# Nanobody replacements at the surface of a Gemmatimonadota antitoxin

The target was an antitoxin from Gemmatimonadota, possibly a single domain of the full protein. The site comprised one face of a helix, neighbouring strands and a short glycine-containing loop.

Target sequence: MSIFTTKQYDALERAVVDGKRISVLRSGKREVVVVPRRLRLTGGREIIEATHPTTGDRLDIYIDEIERFEVVE

Starting nanobody sequence (124 residues): EVQLLESGGGEVQPGGSLRLSCAASGFTVSTYAMSWYRQAPGKQREWVSTIQDDGDTDYAESVKGRFTISRDNAKNTLYLQMSSLRAEDTAVYYCAKGRPGIGLAHRERFMDYWGQGTLVTVKP

Co-folded model of the target and the binder:
């Protein structure tokens, strides 16, 4: 649950580089659409630093909490 | 052109110390995640340590408490201070630059430029 596949990391990198939106499902939460801005390692955990496409508000999504994601434009 | 040039390797007794340097040109060290990796004979290259663009650091468990990554932004140079060295630390050490916007520099897939390596030998 805590490790993405090679294809998942490639898709995530492309979304960051191209400024695409992703739809993210975390266990027990509603699916959210965000714009991933940066990926980073902090304290041994991998984070997507993202913004809400509507509000621009910053939010961090821990990769180890993601059940699935999909690039949506 | 991006270049990374490691230096400071050599022979050392167990328990000894070495400081590795990585002189960077063609980019500004502080704008990317930067990492040290190492490769022992017959083994896969493994991550050692990362310093993020904001200065935050992380280490592989095998080197925590013994190695310190740092940088000097005025000299555009990355460092690895190694202490309490063990035989299993013997390897070629590589400096690597992270891809733009990608601070997952503990994964080789996200490194876009590598130095040539510098050999560290810890005597048995």
């Amino acid at each position: 649950m805590s490790i993405f596949t090679t294809k998942q990391y490639d898709a995530l990198e492309r979304a960051v580089v191209d400024g695409k939106r992703i739809s993210v499902l975390r266990s027990g939460k509603r699916e959210v659409v965000v714009v991933p801005r940066r990926l980073r390692l902090t304290g041994g955990r991998e984070i997507i630093e993202a913004t809400h496409p509507t509000t621009g508000d910053r939010l961090d999504i821990y990769i180890d909490e993601i059940e699935r994601f999909e690039v949506v434009e | 052109e991006v270049q990374l040039l490691e230096s400071g390797g050599g022979e050392v007794q167990p328990g000894g110390s070495l400081r590795l340097s990585c002189a960077a040109s063609g980019f500004t060290v502080s704008t990317y995640a930067m990492s040290w990796y190492r490769q022992a004979p017959g083994k896969q290259r493994e991550w050692v340590s990362t310093i993020q663009d904001d200065g935050d650091t992380d280490y592989a468990e095998s080197v925590k408490g013994r190695f310190t990554i740092s940088r000097d932004n005025a000299k555009n140079t990355l460092y690895l201070q190694m202490s309490s060295l063990r035989a299993e630390d013997t390897a070629v050490y590589y400096c690597a630059k992270g891809r733009p916007g990608i601070g997952l520099a503990h994964r080789e897939r996200f490194m876009d430029y590598w130095g040539q390596g510098t050999l560290v030998t810890v005597k048995p």

All structures and binding effects were predicted from computer-generated interfaces, not measured. Numbering was sequential along each chain rather than by an antibody scheme.

In the starting model, the binder's CDR3 loop covered target Tyr9, Glu13 and Val16 on the helix and reached Leu39, Leu41 and Glu46 on the strands. Aspartates in CDR2 formed salt bridges with target Arg38 and Arg40. Each mutant was made from, and compared with, the best design so far, termed the parent. All replacements were in the binder.

1. With His106 to Lys in place in CDR3, predicted binding was much weaker than for the parent. The histidine had rested against target Leu41 and Glu46 and hydrogen-bonded to the latter. The mutant could not be placed reliably, but a positive charge near Glu46 appeared to be no substitute for the ring.

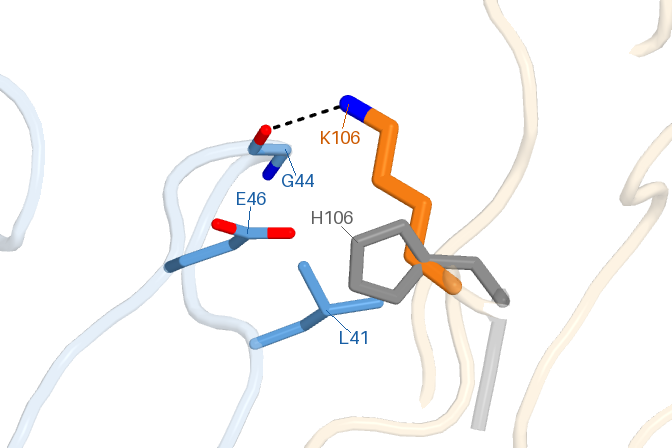
His106 to Lys, with the old side chain in gray, the new one in orange and target Leu41, Gly44 and Glu46 in blue. Here and below, any dashes link polar atoms that lie close in one sampled model; the text goes by what most predictions agree on, which may be fewer bonds.

2. The CDR3 mutant Leu104 to Tyr was predicted to associate less readily than the parent. The leucine had nestled among target Tyr9, Leu39, Arg40 and Glu46. A larger, rigid ring may have fitted that space poorly, although no dependable model was obtained to show this.

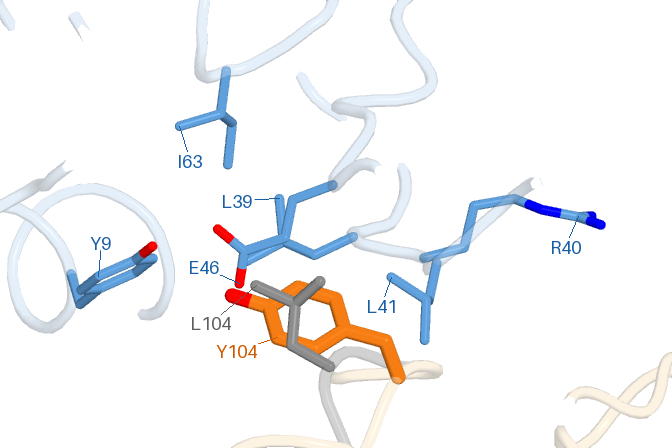
Leu104 to Tyr among target Tyr9, Leu39, Arg40, Leu41, Glu46 and Ile63.

3. The mutant combining Gln52 to Tyr and Asp53 to Ser in CDR2 showed poorer predicted binding. Gln52 had lain against target Arg40 and hydrogen-bonded to the Leu41 backbone, while Asp53 had paired with target Arg38. The mutant's binding geometry was uncertain, and the loss could not be assigned to either replacement.

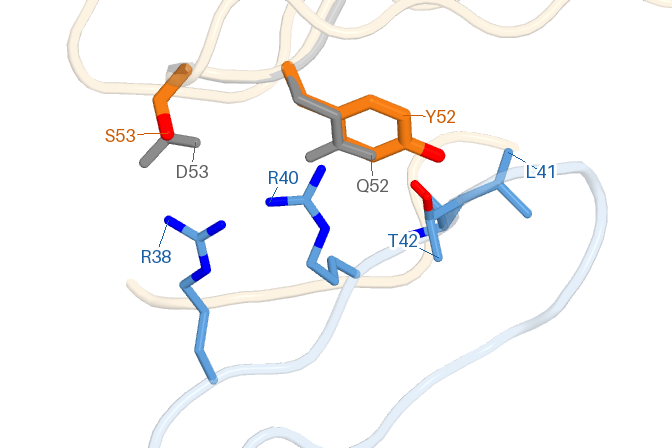
Gln52 to Tyr and Asp53 to Ser, overlaid on the parent's pose beside target Arg38, Arg40, Leu41 and Thr42.

4. When the CDR3 mutant His106 to Phe was set against the parent, its computed binding was inferior. Phenylalanine retained a ring but could not supply histidine's hydrogen bond to target Glu46. Its contacts were unresolved; together with the lysine result, the outcome suggested that both shape and polarity mattered here.

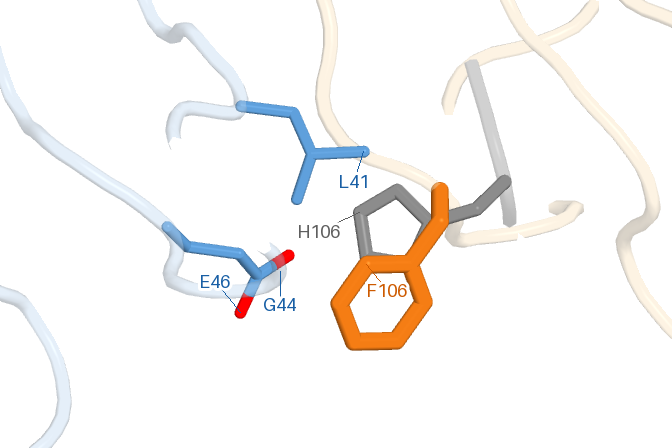
His106 to Phe beside target Leu41, Gly44 and Glu46.

5. Gly101 to Lys, in CDR3, gave a large gain in predicted affinity. The backbone hydrogen bond to target Leu39 persisted, and the new side chain lay against target Val16, probably adding nonpolar contact through its long hydrocarbon stem. This apparently outweighed the loss of contacts from binder Gln52 and Asp56 to target Arg40, and from binder Arg109 to the target Thr6 backbone. Lys101 was carried forward.

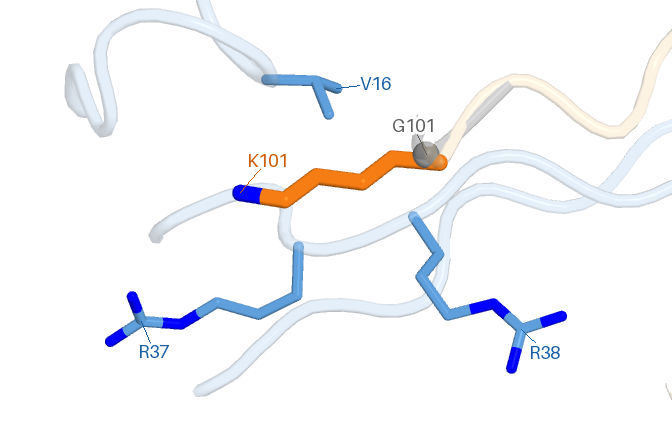
Gly101 to Lys beside target Val16, Arg37 and Arg38.

6. With Met111 to Val in place in CDR3, modelled binding was stronger than for the parent. Neither residue contacted the target consistently, so the effect was presumably indirect, perhaps through loop shape. Binder Gln52 regained its contact with target Arg40, and binder Arg109 exchanged packing against target Tyr9 for a salt bridge with Glu13. Val111 was retained.

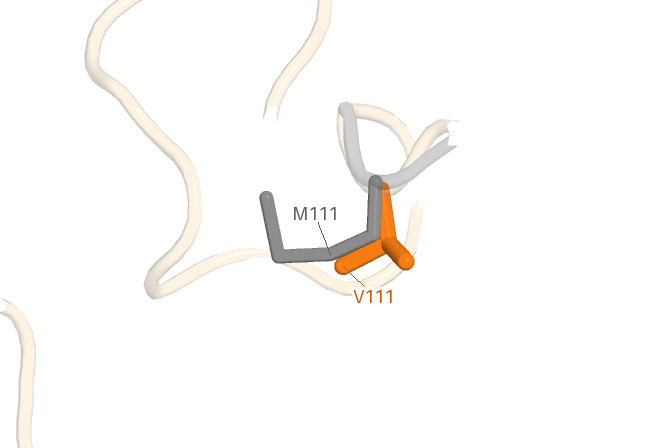
Met111 to Val, with no target residue near enough to be drawn.

7. The CDR3 mutant Phe110 to His was expected to associate far less readily than the parent. Phenylalanine had covered target Tyr9 and Glu13, whereas histidine reached only Tyr9. The backbone hydrogen bond between binder Gly103 and target Leu41 also disappeared, though these changes did not establish the cause.

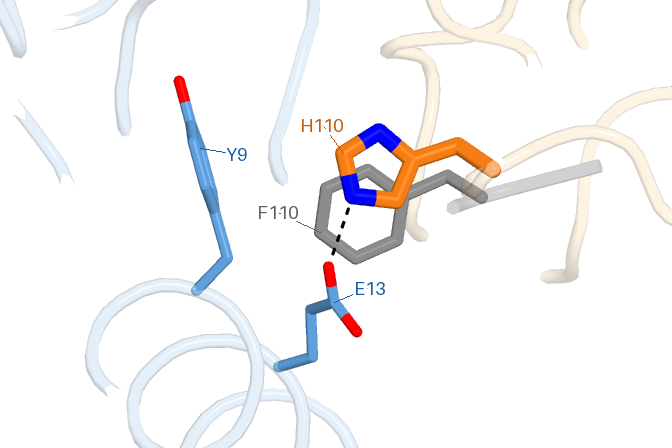
Phe110 to His beside target Tyr9 and Glu13.

8. The Phe110 to Asn mutant showed essentially unchanged predicted binding. Asparagine only grazed target Glu13, and binder Gly103 again lost its hydrogen bond to target Leu41. The contacts therefore did not explain why asparagine was tolerated and histidine was not. The parent kept Phe110.

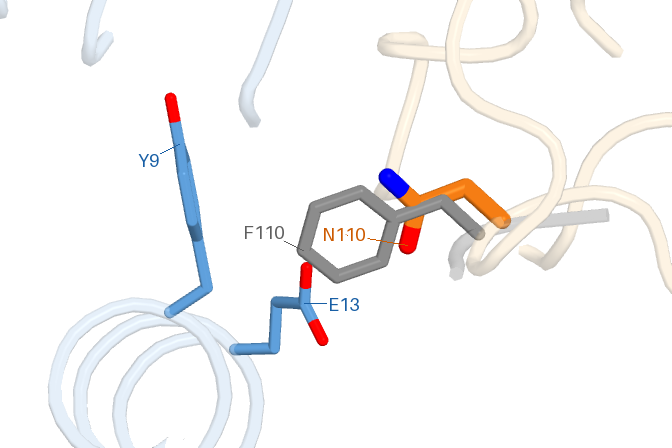
Phe110 to Asn beside target Tyr9 and Glu13.

9. When the CDR2 mutant Asp53 to Trp was compared with the parent, its computed binding was superior. A salt bridge with target Arg38 gave way to packing against both Arg38 and Arg40. An indole ring can lie along an arginine's stem or flat charged head, which may have served better than an exposed ion pair. Trp53 was carried forward.

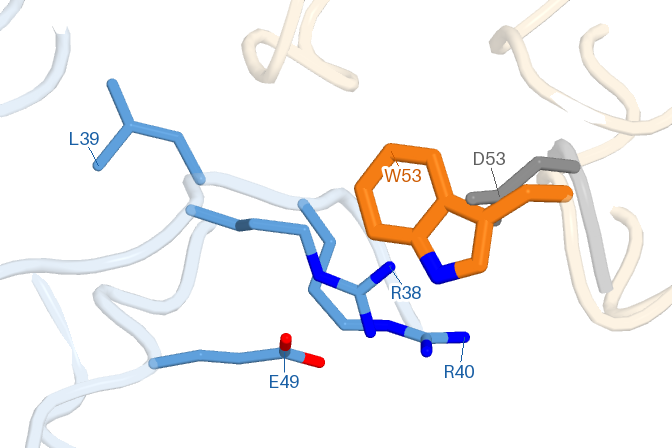
Asp53 to Trp beside target Arg38, Leu39, Arg40 and Glu49.

10. Gly103 to Glu, in CDR3, produced a large loss in predicted affinity. Glutamate kept the backbone hydrogen bond to target Leu39, pressed against Arg38 and Arg40, and formed a salt bridge with Arg38. Despite further gains nearby, binder Trp47, Gln52 and Trp53 lost their packing against target Leu41, Arg40 and Arg38, respectively. The added side chain seemed to have displaced more valuable interactions.

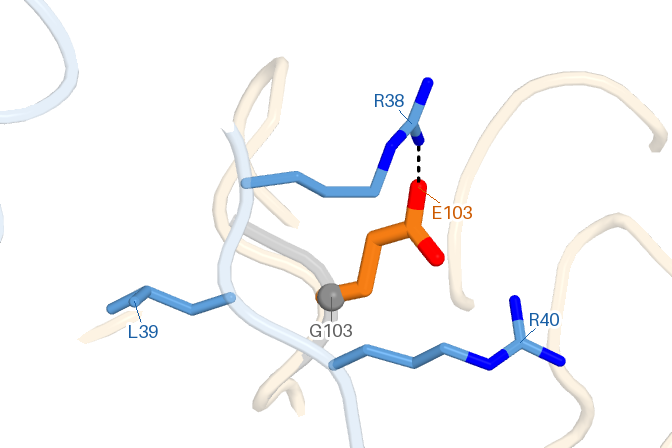
Gly103 to Glu beside target Arg38, Leu39 and Arg40.

11. With Gln52 to Asp in place in CDR2, predicted binding was about the same as for the parent. A salt bridge with target Arg40 replaced the packing on that residue and the hydrogen bond to the Leu41 backbone. Binder Leu104 gained contact with target Leu41, while binder Asp56 lost a hydrogen bond to target Thr42. These changes apparently balanced, and Gln52 stayed.

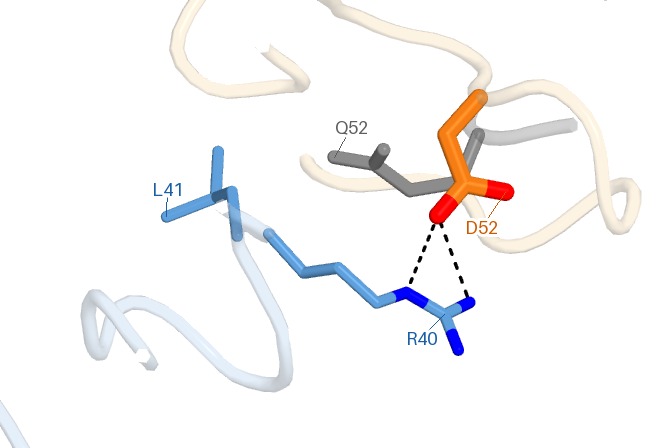
Gln52 to Asp beside target Arg40 and Leu41.

12. The mutant carrying Trp53 to Asp and Asp56 to Ser in CDR2 was predicted to associate less readily than the parent. Asp53 formed salt bridges with target Arg38 and Arg40 in place of tryptophan's packing. Ser56 made no lasting contact, whereas Asp56 had paired with target Arg40 and hydrogen-bonded to Thr42. Mutant 9 suggested that removing tryptophan contributed, but the serine's share was not isolated.

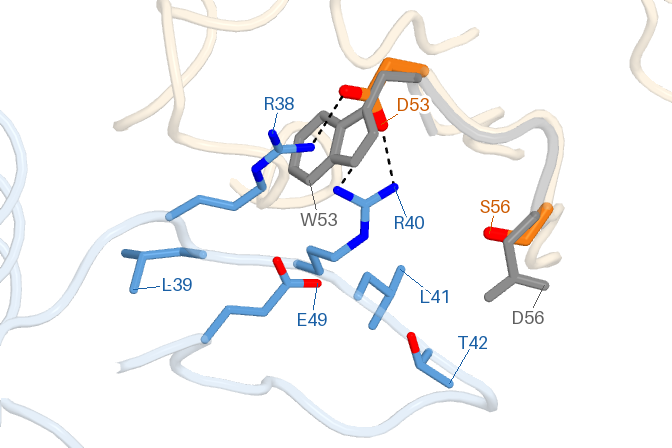
Trp53 to Asp and Asp56 to Ser near target Arg38, Arg40 and Thr42.

13. The Gln52 to Tyr mutant, now without an accompanying replacement, showed much poorer predicted binding. Tyrosine preserved glutamine's contacts with target Arg40 and the Leu41 backbone and added packing against Leu41. Binder Asp56 lost its hydrogen bond to target Thr42, but that had been tolerated in mutant 11. The contacts thus left the large drop unexplained.

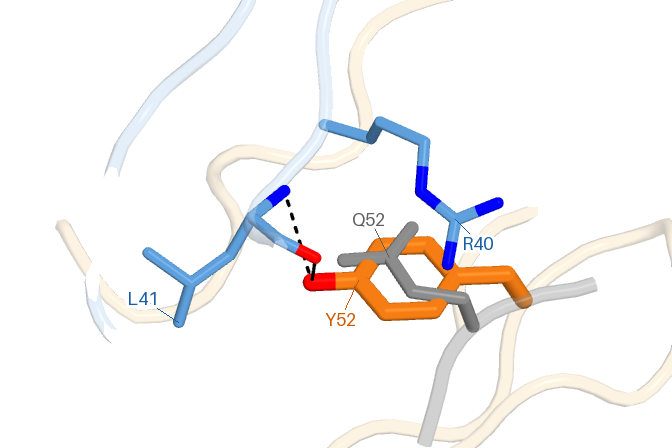
Gln52 to Tyr beside target Arg40 and Leu41.

14. Set against the parent, the CDR3 mutant Ile102 to Arg was far inferior in computed binding. Isoleucine had sat between the target's helix and strand, touching Glu13, Val16 and Leu39. No trustworthy arrangement emerged for the mutant. A long, charged side chain probably suited this largely nonpolar patch poorly, even with Glu13 nearby.

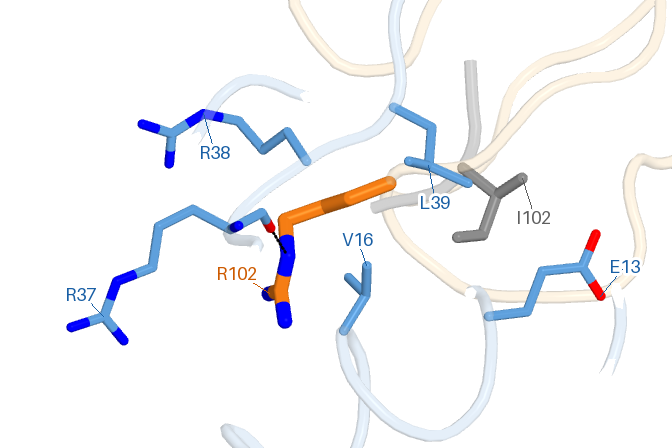
Ile102 to Arg near target Glu13, Val16 and Leu39.

15. Gln52 to Ala in CDR2, together with Gly103 to Trp in CDR3, gave a large loss in predicted affinity. Ala52 kept none of glutamine's contacts. Trp103 retained the backbone hydrogen bond to target Leu39 and lay against Arg38 and Arg40, while binder Trp53 lost both arginines and binder Trp47 lost target Leu41. This resembled the displacement in mutant 10, although either replacement could have contributed.

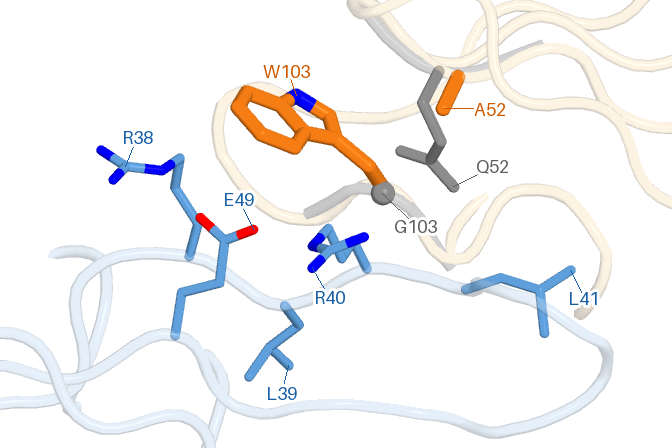
Gln52 to Ala and Gly103 to Trp near target Arg38, Leu39, Arg40 and Leu41.

16. With Val29 to Phe in CDR1 and Asp58 to Asn in CDR2, modelled binding was stronger than for the parent. Position 29 had no persistent target contact before or after. Asn58 kept aspartate's packing against target Leu41 and its hydrogen bonds to the Gly43 and Gly44 backbone, lost contact with Thr42, and added a hydrogen bond to the Leu41 backbone. Binder Leu104 also reached target Leu41. An amide able to donate as well as accept hydrogen bonds plausibly suited this exposed backbone, but the replacements were not tested separately. Both were retained.

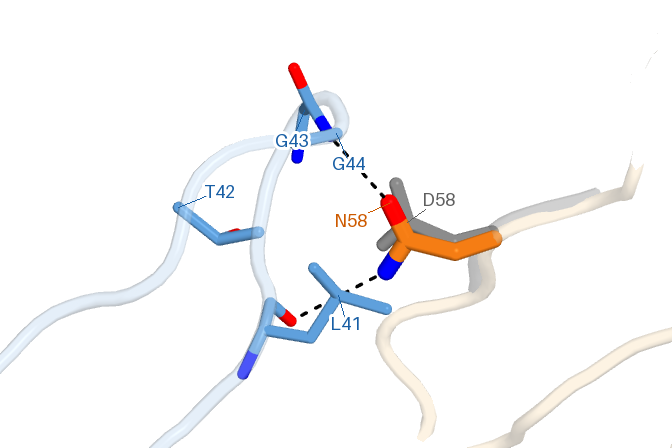
Asp58 to Asn beside target Leu41, Thr42, Gly43 and Gly44.

Mutant 16 was the best design overall and was predicted to bind far better than the starting nanobody, through a confidently modelled interface. It carried Val29 to Phe, Asp53 to Trp, Asp58 to Asn, Gly101 to Lys and Met111 to Val.

Final sequence: EVQLLESGGGEVQPGGSLRLSCAASGFTFSTYAMSWYRQAPGKQREWVSTIQWDGDTNYAESVKGRFTISRDNAKNTLYLQMSSLRAEDTAVYYCAKGRPKIGLAHRERFVDYWGQGTLVTVKP

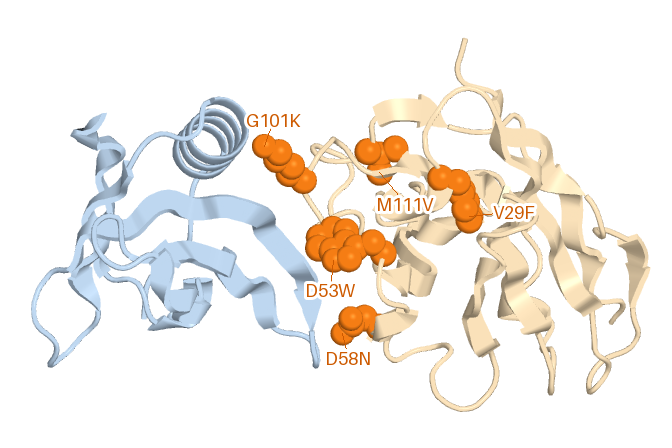
The final complex, with the target in pale blue, the binder in pale orange and side chains differing from the start as orange spheres.

In CDR3, the predictions favoured aliphatic Ile102 and Leu104 around target Leu39, a polar ring at His106 facing target Glu46, and the long side chain of Lys101 reaching target Val16. Glycine was preferred at 103, where the backbone bonded to the target strand, and valine over methionine at 111. Phe110 covered the helix, although asparagine was tolerated. Binder Arg99, Arg107 and Arg109 paired with target Glu13, Glu46 and Asp10, respectively, but were never varied.

In CDR2, the predictions favoured tryptophan at 53 against the target's arginines and a modest polar residue, glutamine or aspartate, at 52. The best design also kept Asp54 and Asp56 facing target Arg40 and placed Asn58 along the target loop, though their individual contributions were unknown. The predictions argued against tyrosine at 52 or 104, arginine at 102, lysine or phenylalanine at 106, histidine at 110, and side chains at 103 that gained contacts at their neighbours' expense.